Tuning a minibinder against a YebG family protein

The target is a bacterial protein of the YebG family, and the sequence used here may represent just one domain of it. The binding site spans a group of helices, the loop leading into one of them, and the start of the chain's long tail.

The target sequence: MAVITKYVVVRNGVELDKEFLVKKEAEAYDKMLDAAENLAAFIKDRDLDIELEDSTVDAISVFLAKNGPEVVRILKGLKPMEAPAKKPQAKNGETQEVAVKKKAPAAKTGPKGK

The starting design, a 90-residue helical minibinder: SEEKIVKQILKFKKQFRKFRKERNRLLREGGKKSLEEAEEMLLLIEIIGALAYLYLKKQIGNVTFEQAVYLLKADIDEKMIKEYIKRINN

Folding the sequences together gives this model.
């Protein structure tokens, strides 16, 4: 029998269902949700000539918030996309071993997905 | 149905290409204001890409974001889109 510590994200006084074993992962998730809220507001403010349900807007926003760098890389510069030569990722497990500065402050408060 | 999926993809493709064209124009103009607007166009392109991806994932299942972007970006016609979707679905 062992003791484990779990972290949950609390937004607007409500605990989210997702649990994390590592505090930094919970913090990153919370910041991702902040970005998703900003993206959702941006999407709703634009005239895309497409009718979007709130759940669809939320899904798009979360997807982009989670996958931002990869999405941008795919959209901007991968000339030969049809046949991606599978290459080993840059680093495994030791990514960011180079003392990358921790990012900024705690997650921004906002309404939990309304 | 497959025809409904293809029709929806063509609608997304039209919006995707519109934003890409405007972004390219803004990049050619240069200057601080045009480059800021180009970044906004890129965000709109990302949004349409994600929308197409999530739509296809729901309809077909095993689609990747790269495949969704290919459908929107490539210079392919309706027939080729239909064939590509059939290939993904197998």
């Amino acid at each position: 029998m062992a003791v484990i510590t779990k972290y949950v994200v609390v937004r607007n006084g409500v605990e989210l269902d997702k649990e994390f074993l590592v505090k930094k992962e919970a913090e990153a998730y919370d910041k991702m949700l902040d970005a998703a809220e900003n993206l959702a507001a941006f999407i709703k403010d634009r005239d895309l000539d497409i009718e979007l349900e709130d759940s669809t807007v939320d899904a798009i926003s979360v997807f982009l918030a989670k996958n931002g760098p990869e999405v941008v890389r795919i959209l901007k510069g991968l000339k030969p996309m049809e046949a991606p030569a599978k290459k080993p990722q840059a680093k495994n497990g030791e990514t960011q071993e180079v003392a990358v500065k921790k990012k900024a402050p705690a997650a921004k408060t906002g309404p939990k997905g309304k | 149905s497959e025809e409904k999926i293809v029709k929806q993809i063509l609608k997304f493709k039209k919006q995707f290409r519109k934003f890409r064209k405007e972004r390219n124009r803004l990049l050619r103009e240069g200057g601080k204001k045009s480059l800021e607007e180009a970044e906004e166009m890129l965000l709109l392109i990302e949004i349409i890409g994600a929308l197409a991806y999530l739509y296809l994932k729901k309809q077909i299942g095993n689609v990747t974001f790269e495949q969704a972007v290919y459908l929107l970006k490539a210079d392919i016609d309706e027939k080729m889109i239909k064939e590509y979707i059939k290939r993904i679905n197998n």

All the structures here are computed rather than measured, so every effect on binding is a prediction. Each variant is built on the best design so far, the current lead, and compared with it. Mutations are always in the binder, and target residues are identified as such.

Binder residue I47, in the second helix, rests against target F42 and I43. Is I47W a predicted gain, a loss or no change? A large loss. The variant has no reliable modeled placement on the target, perhaps because tryptophan's double ring is too big for the space isoleucine fills.

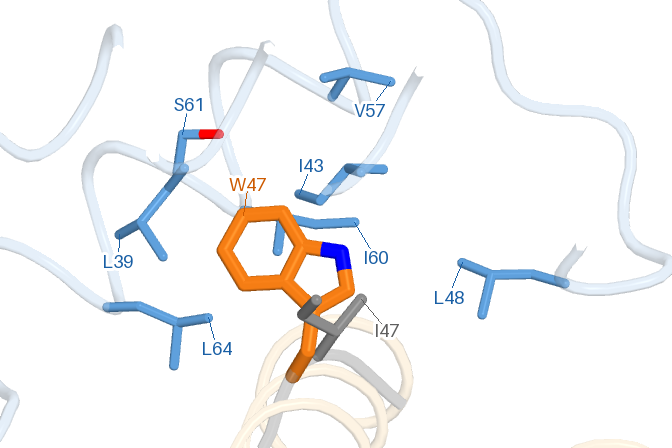
I47W overlaid on the earlier pose near target I43, L48 and I60, with the old side chain in gray, the new one in orange and target residues in blue. Each close-up shows one of several predicted models, with close polar atoms joined by dashes; the discussion ignores those that don't recur across predictions.

Where does I47R, which replaces the same contact with target F42 and I43, land relative to the current lead? Far below it in predicted binding, again without a dependable pose. Arginine would probably bury a charge among nonpolar side chains.

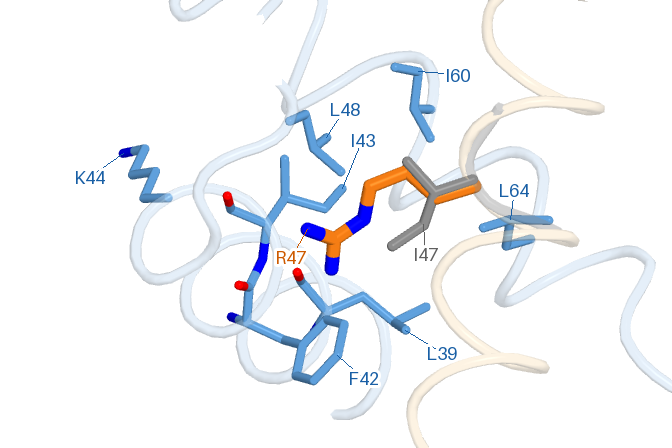
I47R on the earlier pose, among target L39, F42, I43 and L64.

Binder L42 has no consistent partner, while L44 lies against target F42 and R46. Is L42W/L44Q expected to make the binder less effective? Yes, much less. No convincing complex emerges. Polar glutamine may spoil a greasy contact, or tryptophan may crowd the interface, but the two effects cannot be separated.

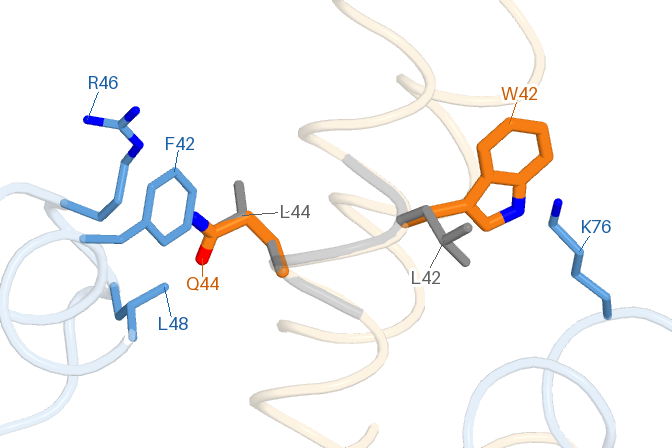
L42W/L44Q on the earlier pose, with target F42, R46, L48 and K76.

In the binder's first helix, F12 meets target I50, and in its second, I45 meets target L75. Does F12Y/I45M push predicted affinity up or down? Up, and this variant becomes the current lead. Y12 keeps the contact with target I50, while M45 only grazes target L75. The binder shifts, and its E66 no longer sits near the similarly negative target E70. That adjustment may help, though neither mutation can take the credit alone.

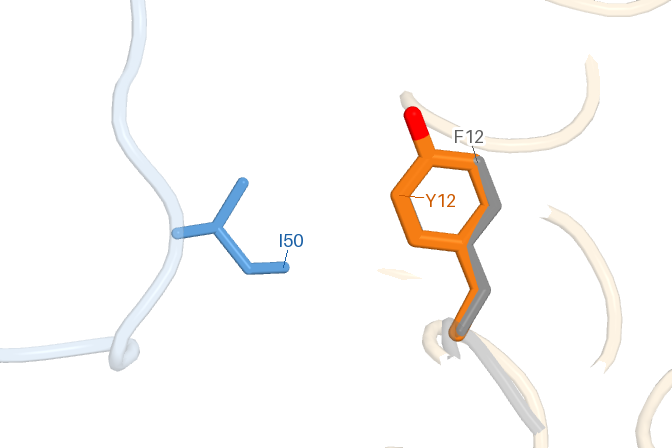
F12Y beside target I50, with the old binder overlaid on the new pose.

Binder F16 leans on target L75, and binder L43 on target L39 and F42. Does F16W/L43G retain, exceed or fall short of the lead's predicted binding? It falls far short. W16 still reaches target L75, but G43 has no lasting contact. As the binder moves, its E40 leaves target F42 and its K73 loses a hydrogen bond to the backbone of target L75. The likelier culprit is glycine, which removes a nonpolar side chain and can loosen a helix.

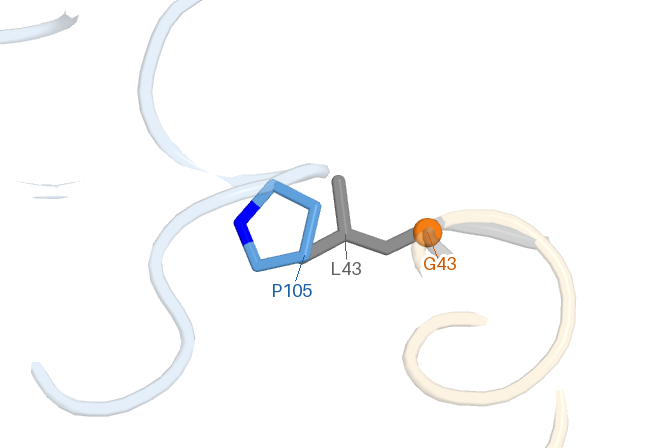
L43G with target P105, the old binder overlaid on the new pose.

Binder L44 contacts target F42 and R46, while binder E46 sits against target L64, V71 and L75. Is the prediction for L44M/E46D a gain, a loss or no change? A loss. In a shifted pose, M44 keeps both partners and adds target L48, while D46 loses target L64. Aspartate may suffer because it keeps a charge on a hydrophobic patch while offering less carbon to cover it.

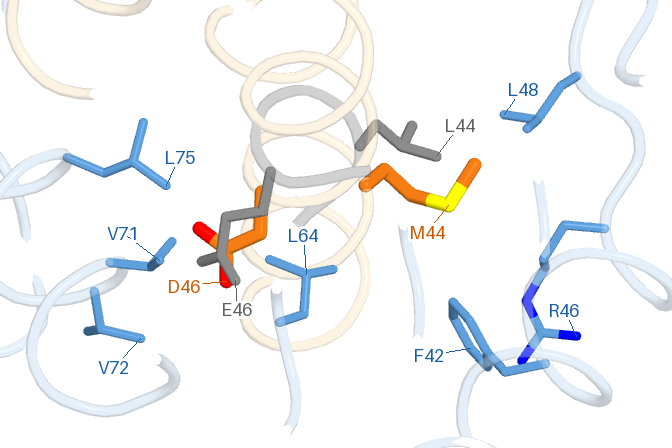
L44M/E46D with target F42, R46, L48, L64, V71 and L75.

R20K/E46D pairs that same aspartate with a change at binder R20, a first-helix residue with no regular contact. Where is it predicted to land against the lead? Far below. K20 finds no partner either, and D46 still meets target L64, V71 and L75, so the contacts do not explain the drop. Suspicion falls on the shared E46D, though it is never tested alone.

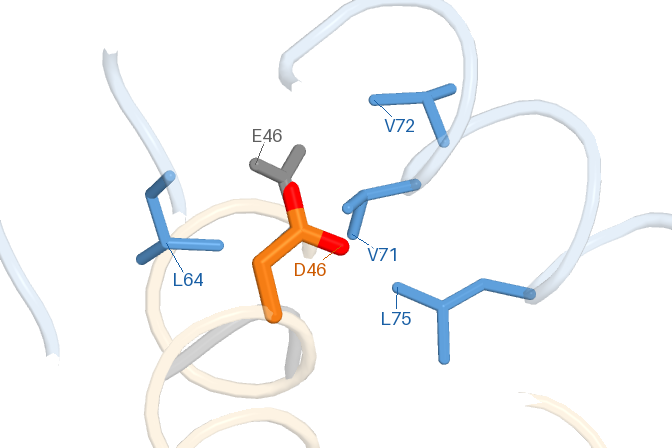
E46D facing target L64, V71, V72 and L75.

Binder Q15, in the first helix, touches target I50, while T64 lies in a binder loop without a stable contact. Does Q15R/T64S make the binder less effective? No, it is predicted to be about equally effective, and the lead stands. R15 keeps target I50, forms a salt bridge with target D49 and hydrogen bonds to the backbone of target L48. However, binder E66 is back near target E70, and that repulsion may offset the new bonds.

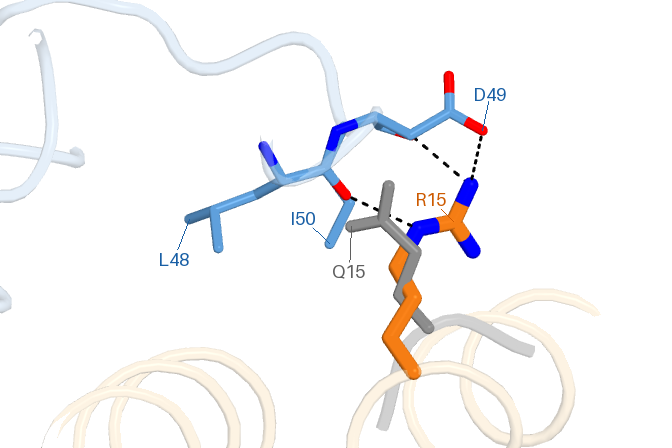
Q15R alongside target L48, D49 and I50.

Binder E40 touches target F42 and forms a salt bridge with target R46, and binder L51 nestles among target I50, L52 and I60. Which way does E40Q/L51F move computed affinity? Down. Q40 loses the salt bridge and only brushes target R46. F51 adds target I43 and T56, and the binder resettles, its Q15 gaining target D49 and its E46 losing target L64. The missing charge pair or the bulkier ring could outweigh the added contacts.

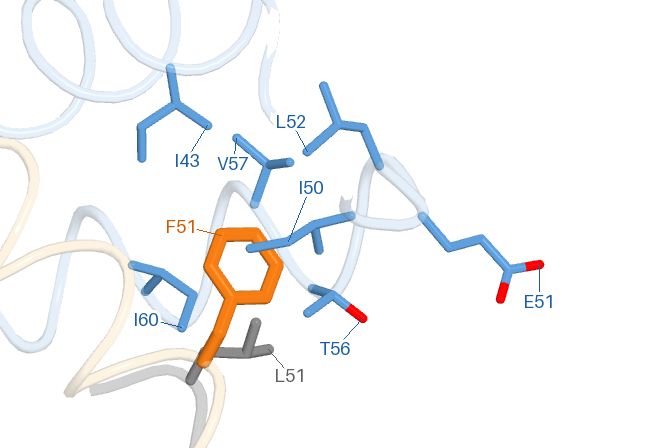
L51F among target I43, I50, L52, T56 and I60.

In the lead, binder A50 tucks against target I60, F63 and L64, and K73, in the binder's third helix, hydrogen bonds to the backbone of target L75. Does A50G/K73L match, beat or trail the lead's modeled binding? It trails. G50 only skims target I60 and F63, and L73 holds no contact. The altered pose also parts binder L51 from target I50 and binder V69 from target I74. Alanine's methyl group may help seat the helix, although the lost hydrogen bond could also contribute.

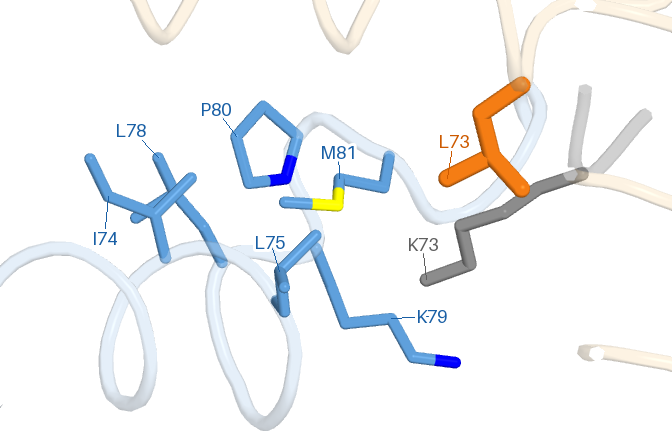
K73L near target I74, L75 and L78.

Binder L43 covers target L39 and F42, and L51 covers target I50, L52 and I60. Should we expect a gain, a loss or no change from L43F/L51Y? A large predicted loss. There is no trustworthy pose to inspect, but two rigid rings may simply not fit where the leucines do.

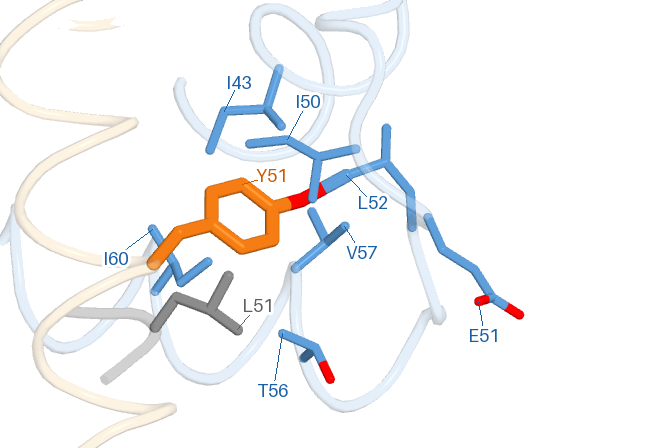
L51Y with target I43, I50, L52 and I60.

I47M returns to the binder isoleucine that meets target F42 and I43. Where does its predicted binding fall relative to the lead? Below it. M47 keeps target I43 and reaches target L48 and I60, but gives up target F42. Being hydrophobic seems insufficient here, and isoleucine's compact, branched shape probably matters too.

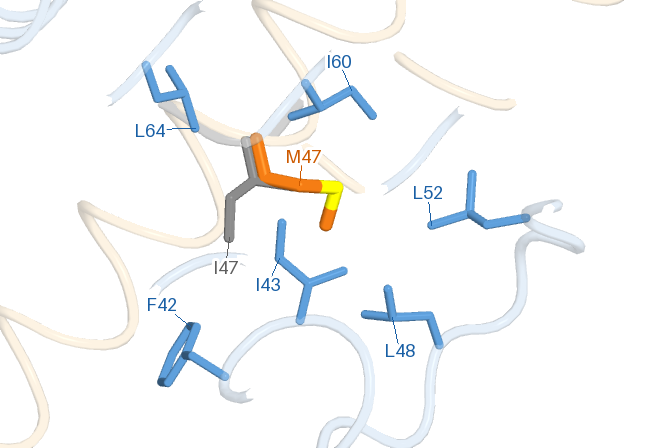
I47M amid target F42, I43, L48 and I60.

L51H/K73R changes the leucine against target I50, L52 and I60 and the lysine bonded to the backbone of target L75. Is the binder predicted to be less effective? Yes. H51 loses target I50, and binder R73 bonds to the backbone of target I74 instead. With the change in pose, binder Y12 and F19 lose target I50 and L48, respectively. Histidine may be too polar to hold this greasy loop.

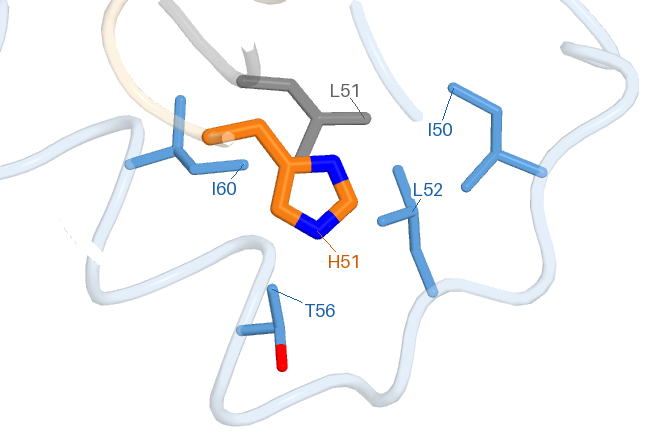
L51H next to target I50, L52, T56 and I60.

Binder I48 scarcely reaches target I50, while K73 has its hydrogen bond to target L75. Does I48M/K73S send predicted affinity up or down? Up, making this the current lead. M48 settles against target I50, and S73 trades the hydrogen bond for a light touch on target L78. The binder repositions so that its L42 meets target K76 and its R23 moves away from that same positive charge. Better packing and less repulsion plausibly account for the pair's gain.

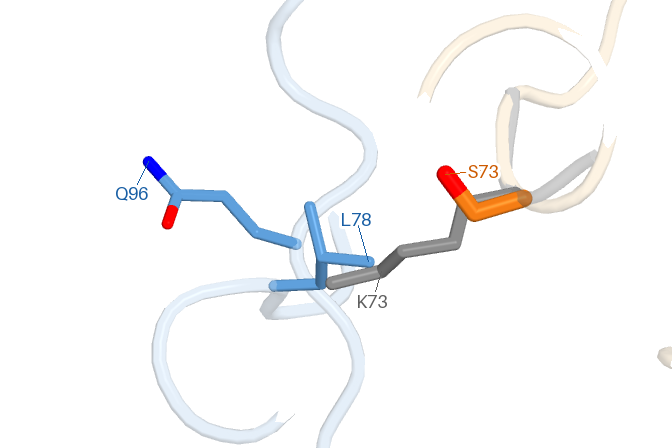
K73S with target L78 and Q96, the old binder overlaid on the new pose.

Binder N24, in the first helix, has no settled contact, and M45 only grazes target L75. Does N24T/M45F retain, exceed or fall short of the lead's computed binding? It falls far short, with no credible bound arrangement. A stiff phenylalanine ring might crowd the interface, or threonine might strain the helix, but there are no contacts to judge by.

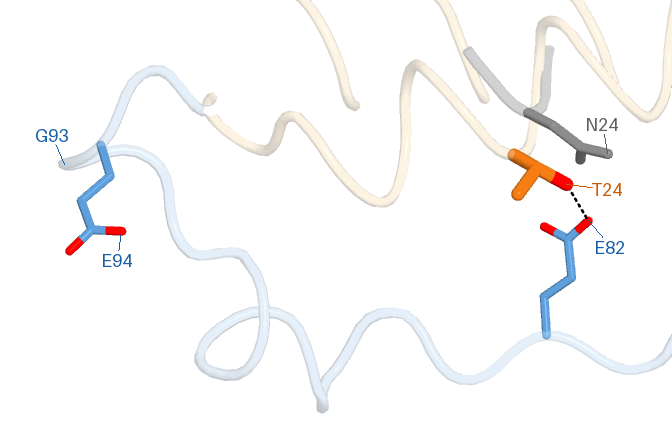
N24T near target E82, G93 and E94.

I47Y puts tyrosine in place of the binder's contact with target F42 and I43. Gain, loss or no change in the prediction? A large loss, and no well-defined complex. As with tryptophan, the ring is probably too bulky, and its hydroxyl would be costly to bury.

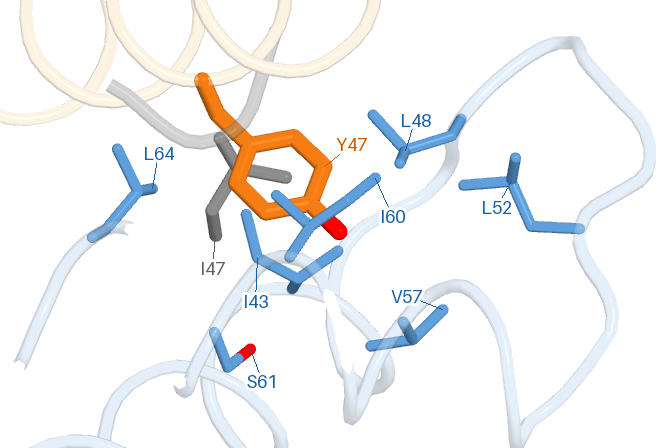
I47Y among target I43, L48, L52, I60 and L64.

E46G removes the binder side chain lying against target L64, V71 and L75. Where does it land relative to the lead? Above it in predicted binding, so it takes over as the current lead. G46 makes only faint contact with those three residues, but the pose adjusts and binder M45 now presses on target L75. The likely benefit is removing a charge from a hydrophobic surface, which aspartate does not achieve.

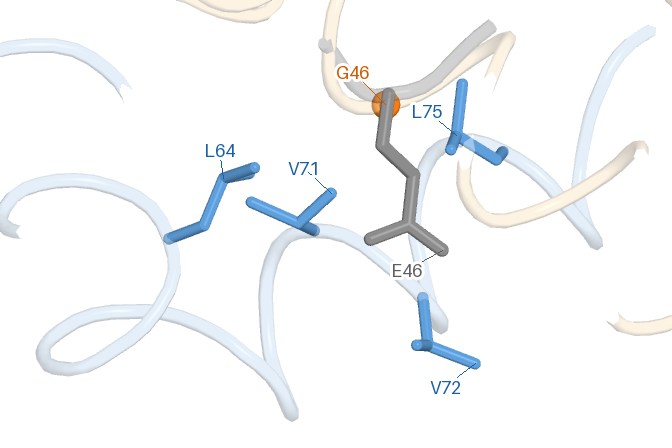
E46G opposite target L64, V71, V72 and L75.

Binder N24 now brushes target M81, and S73 rests on target L78. Is N24E/S73A expected to make the binder less effective? No, about equally effective, so the lead is unchanged. E24 lies against target P80 and M81 and hydrogen bonds to the latter's backbone. Binder A73 keeps target L78, and binder R17 gains target M81. Contacts with this possibly flexible stretch may be worth little.

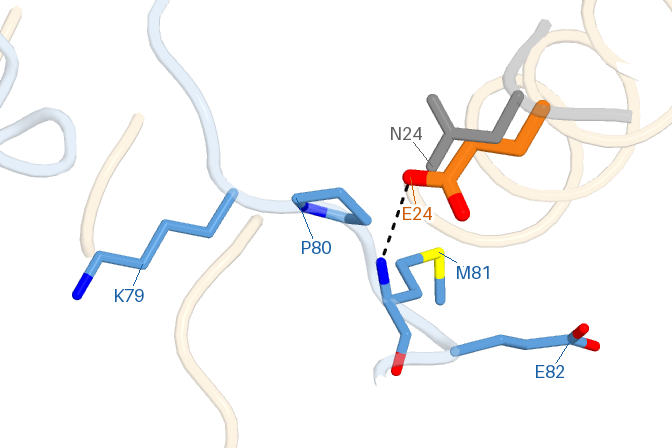
N24E beside target K79, P80, M81 and E82.

The best design overall carries F12Y/I45M/E46G/I48M/K73S. Its predicted binding is far better than that of the starting design, and its interface is modeled with confidence.

Its sequence: SEEKIVKQILKYKKQFRKFRKERNRLLREGGKKSLEEAEEMLLLMGIMGALAYLYLKKQIGNVTFEQAVYLLSADIDEKMIKEYIKRINN

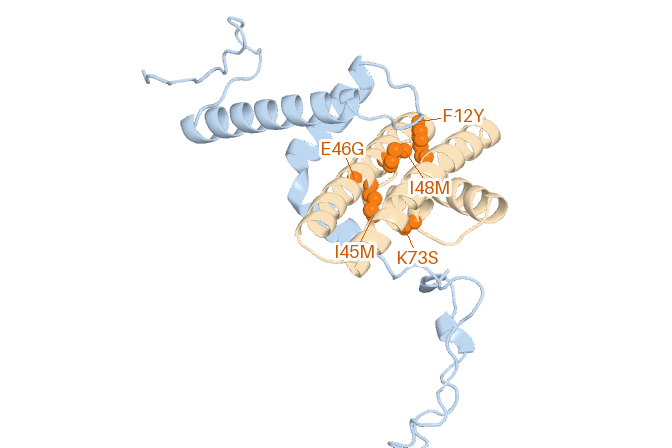
The final complex, with the target in pale blue, the binder in pale orange and the side chains that differ from the start as orange spheres.

For this target, the predictions favor a closely fitted, nonpolar face on the binder's second helix. Position 47 has the clearest preference, with isoleucine against target F42 and I43 outranking every replacement tried. Leucines at 43, 44 and 51, alanine at 50 and the E40 salt bridge to target R46 also look worth keeping, although that evidence comes from paired mutations. At binder position 46, facing target L64, V71 and L75, glycine is favored over an acidic side chain.

Around that core, binder Y12 and M48 cover target I50, binder F16 and M45 cover target L75, and binder S73 meets target L78. Binder Y53, L54, F65 and V69 extend the nonpolar surface, though no variant tests them. The predictions argue against rings or charge at binder position 47 and, less directly, against rings at 43, 45 and 51, polar residues at 44 and 51, and glycine at 43 or 50. Extra polar bonds to the target's loops bring no clear predicted benefit, so the fit of the hydrophobic core deserves attention first.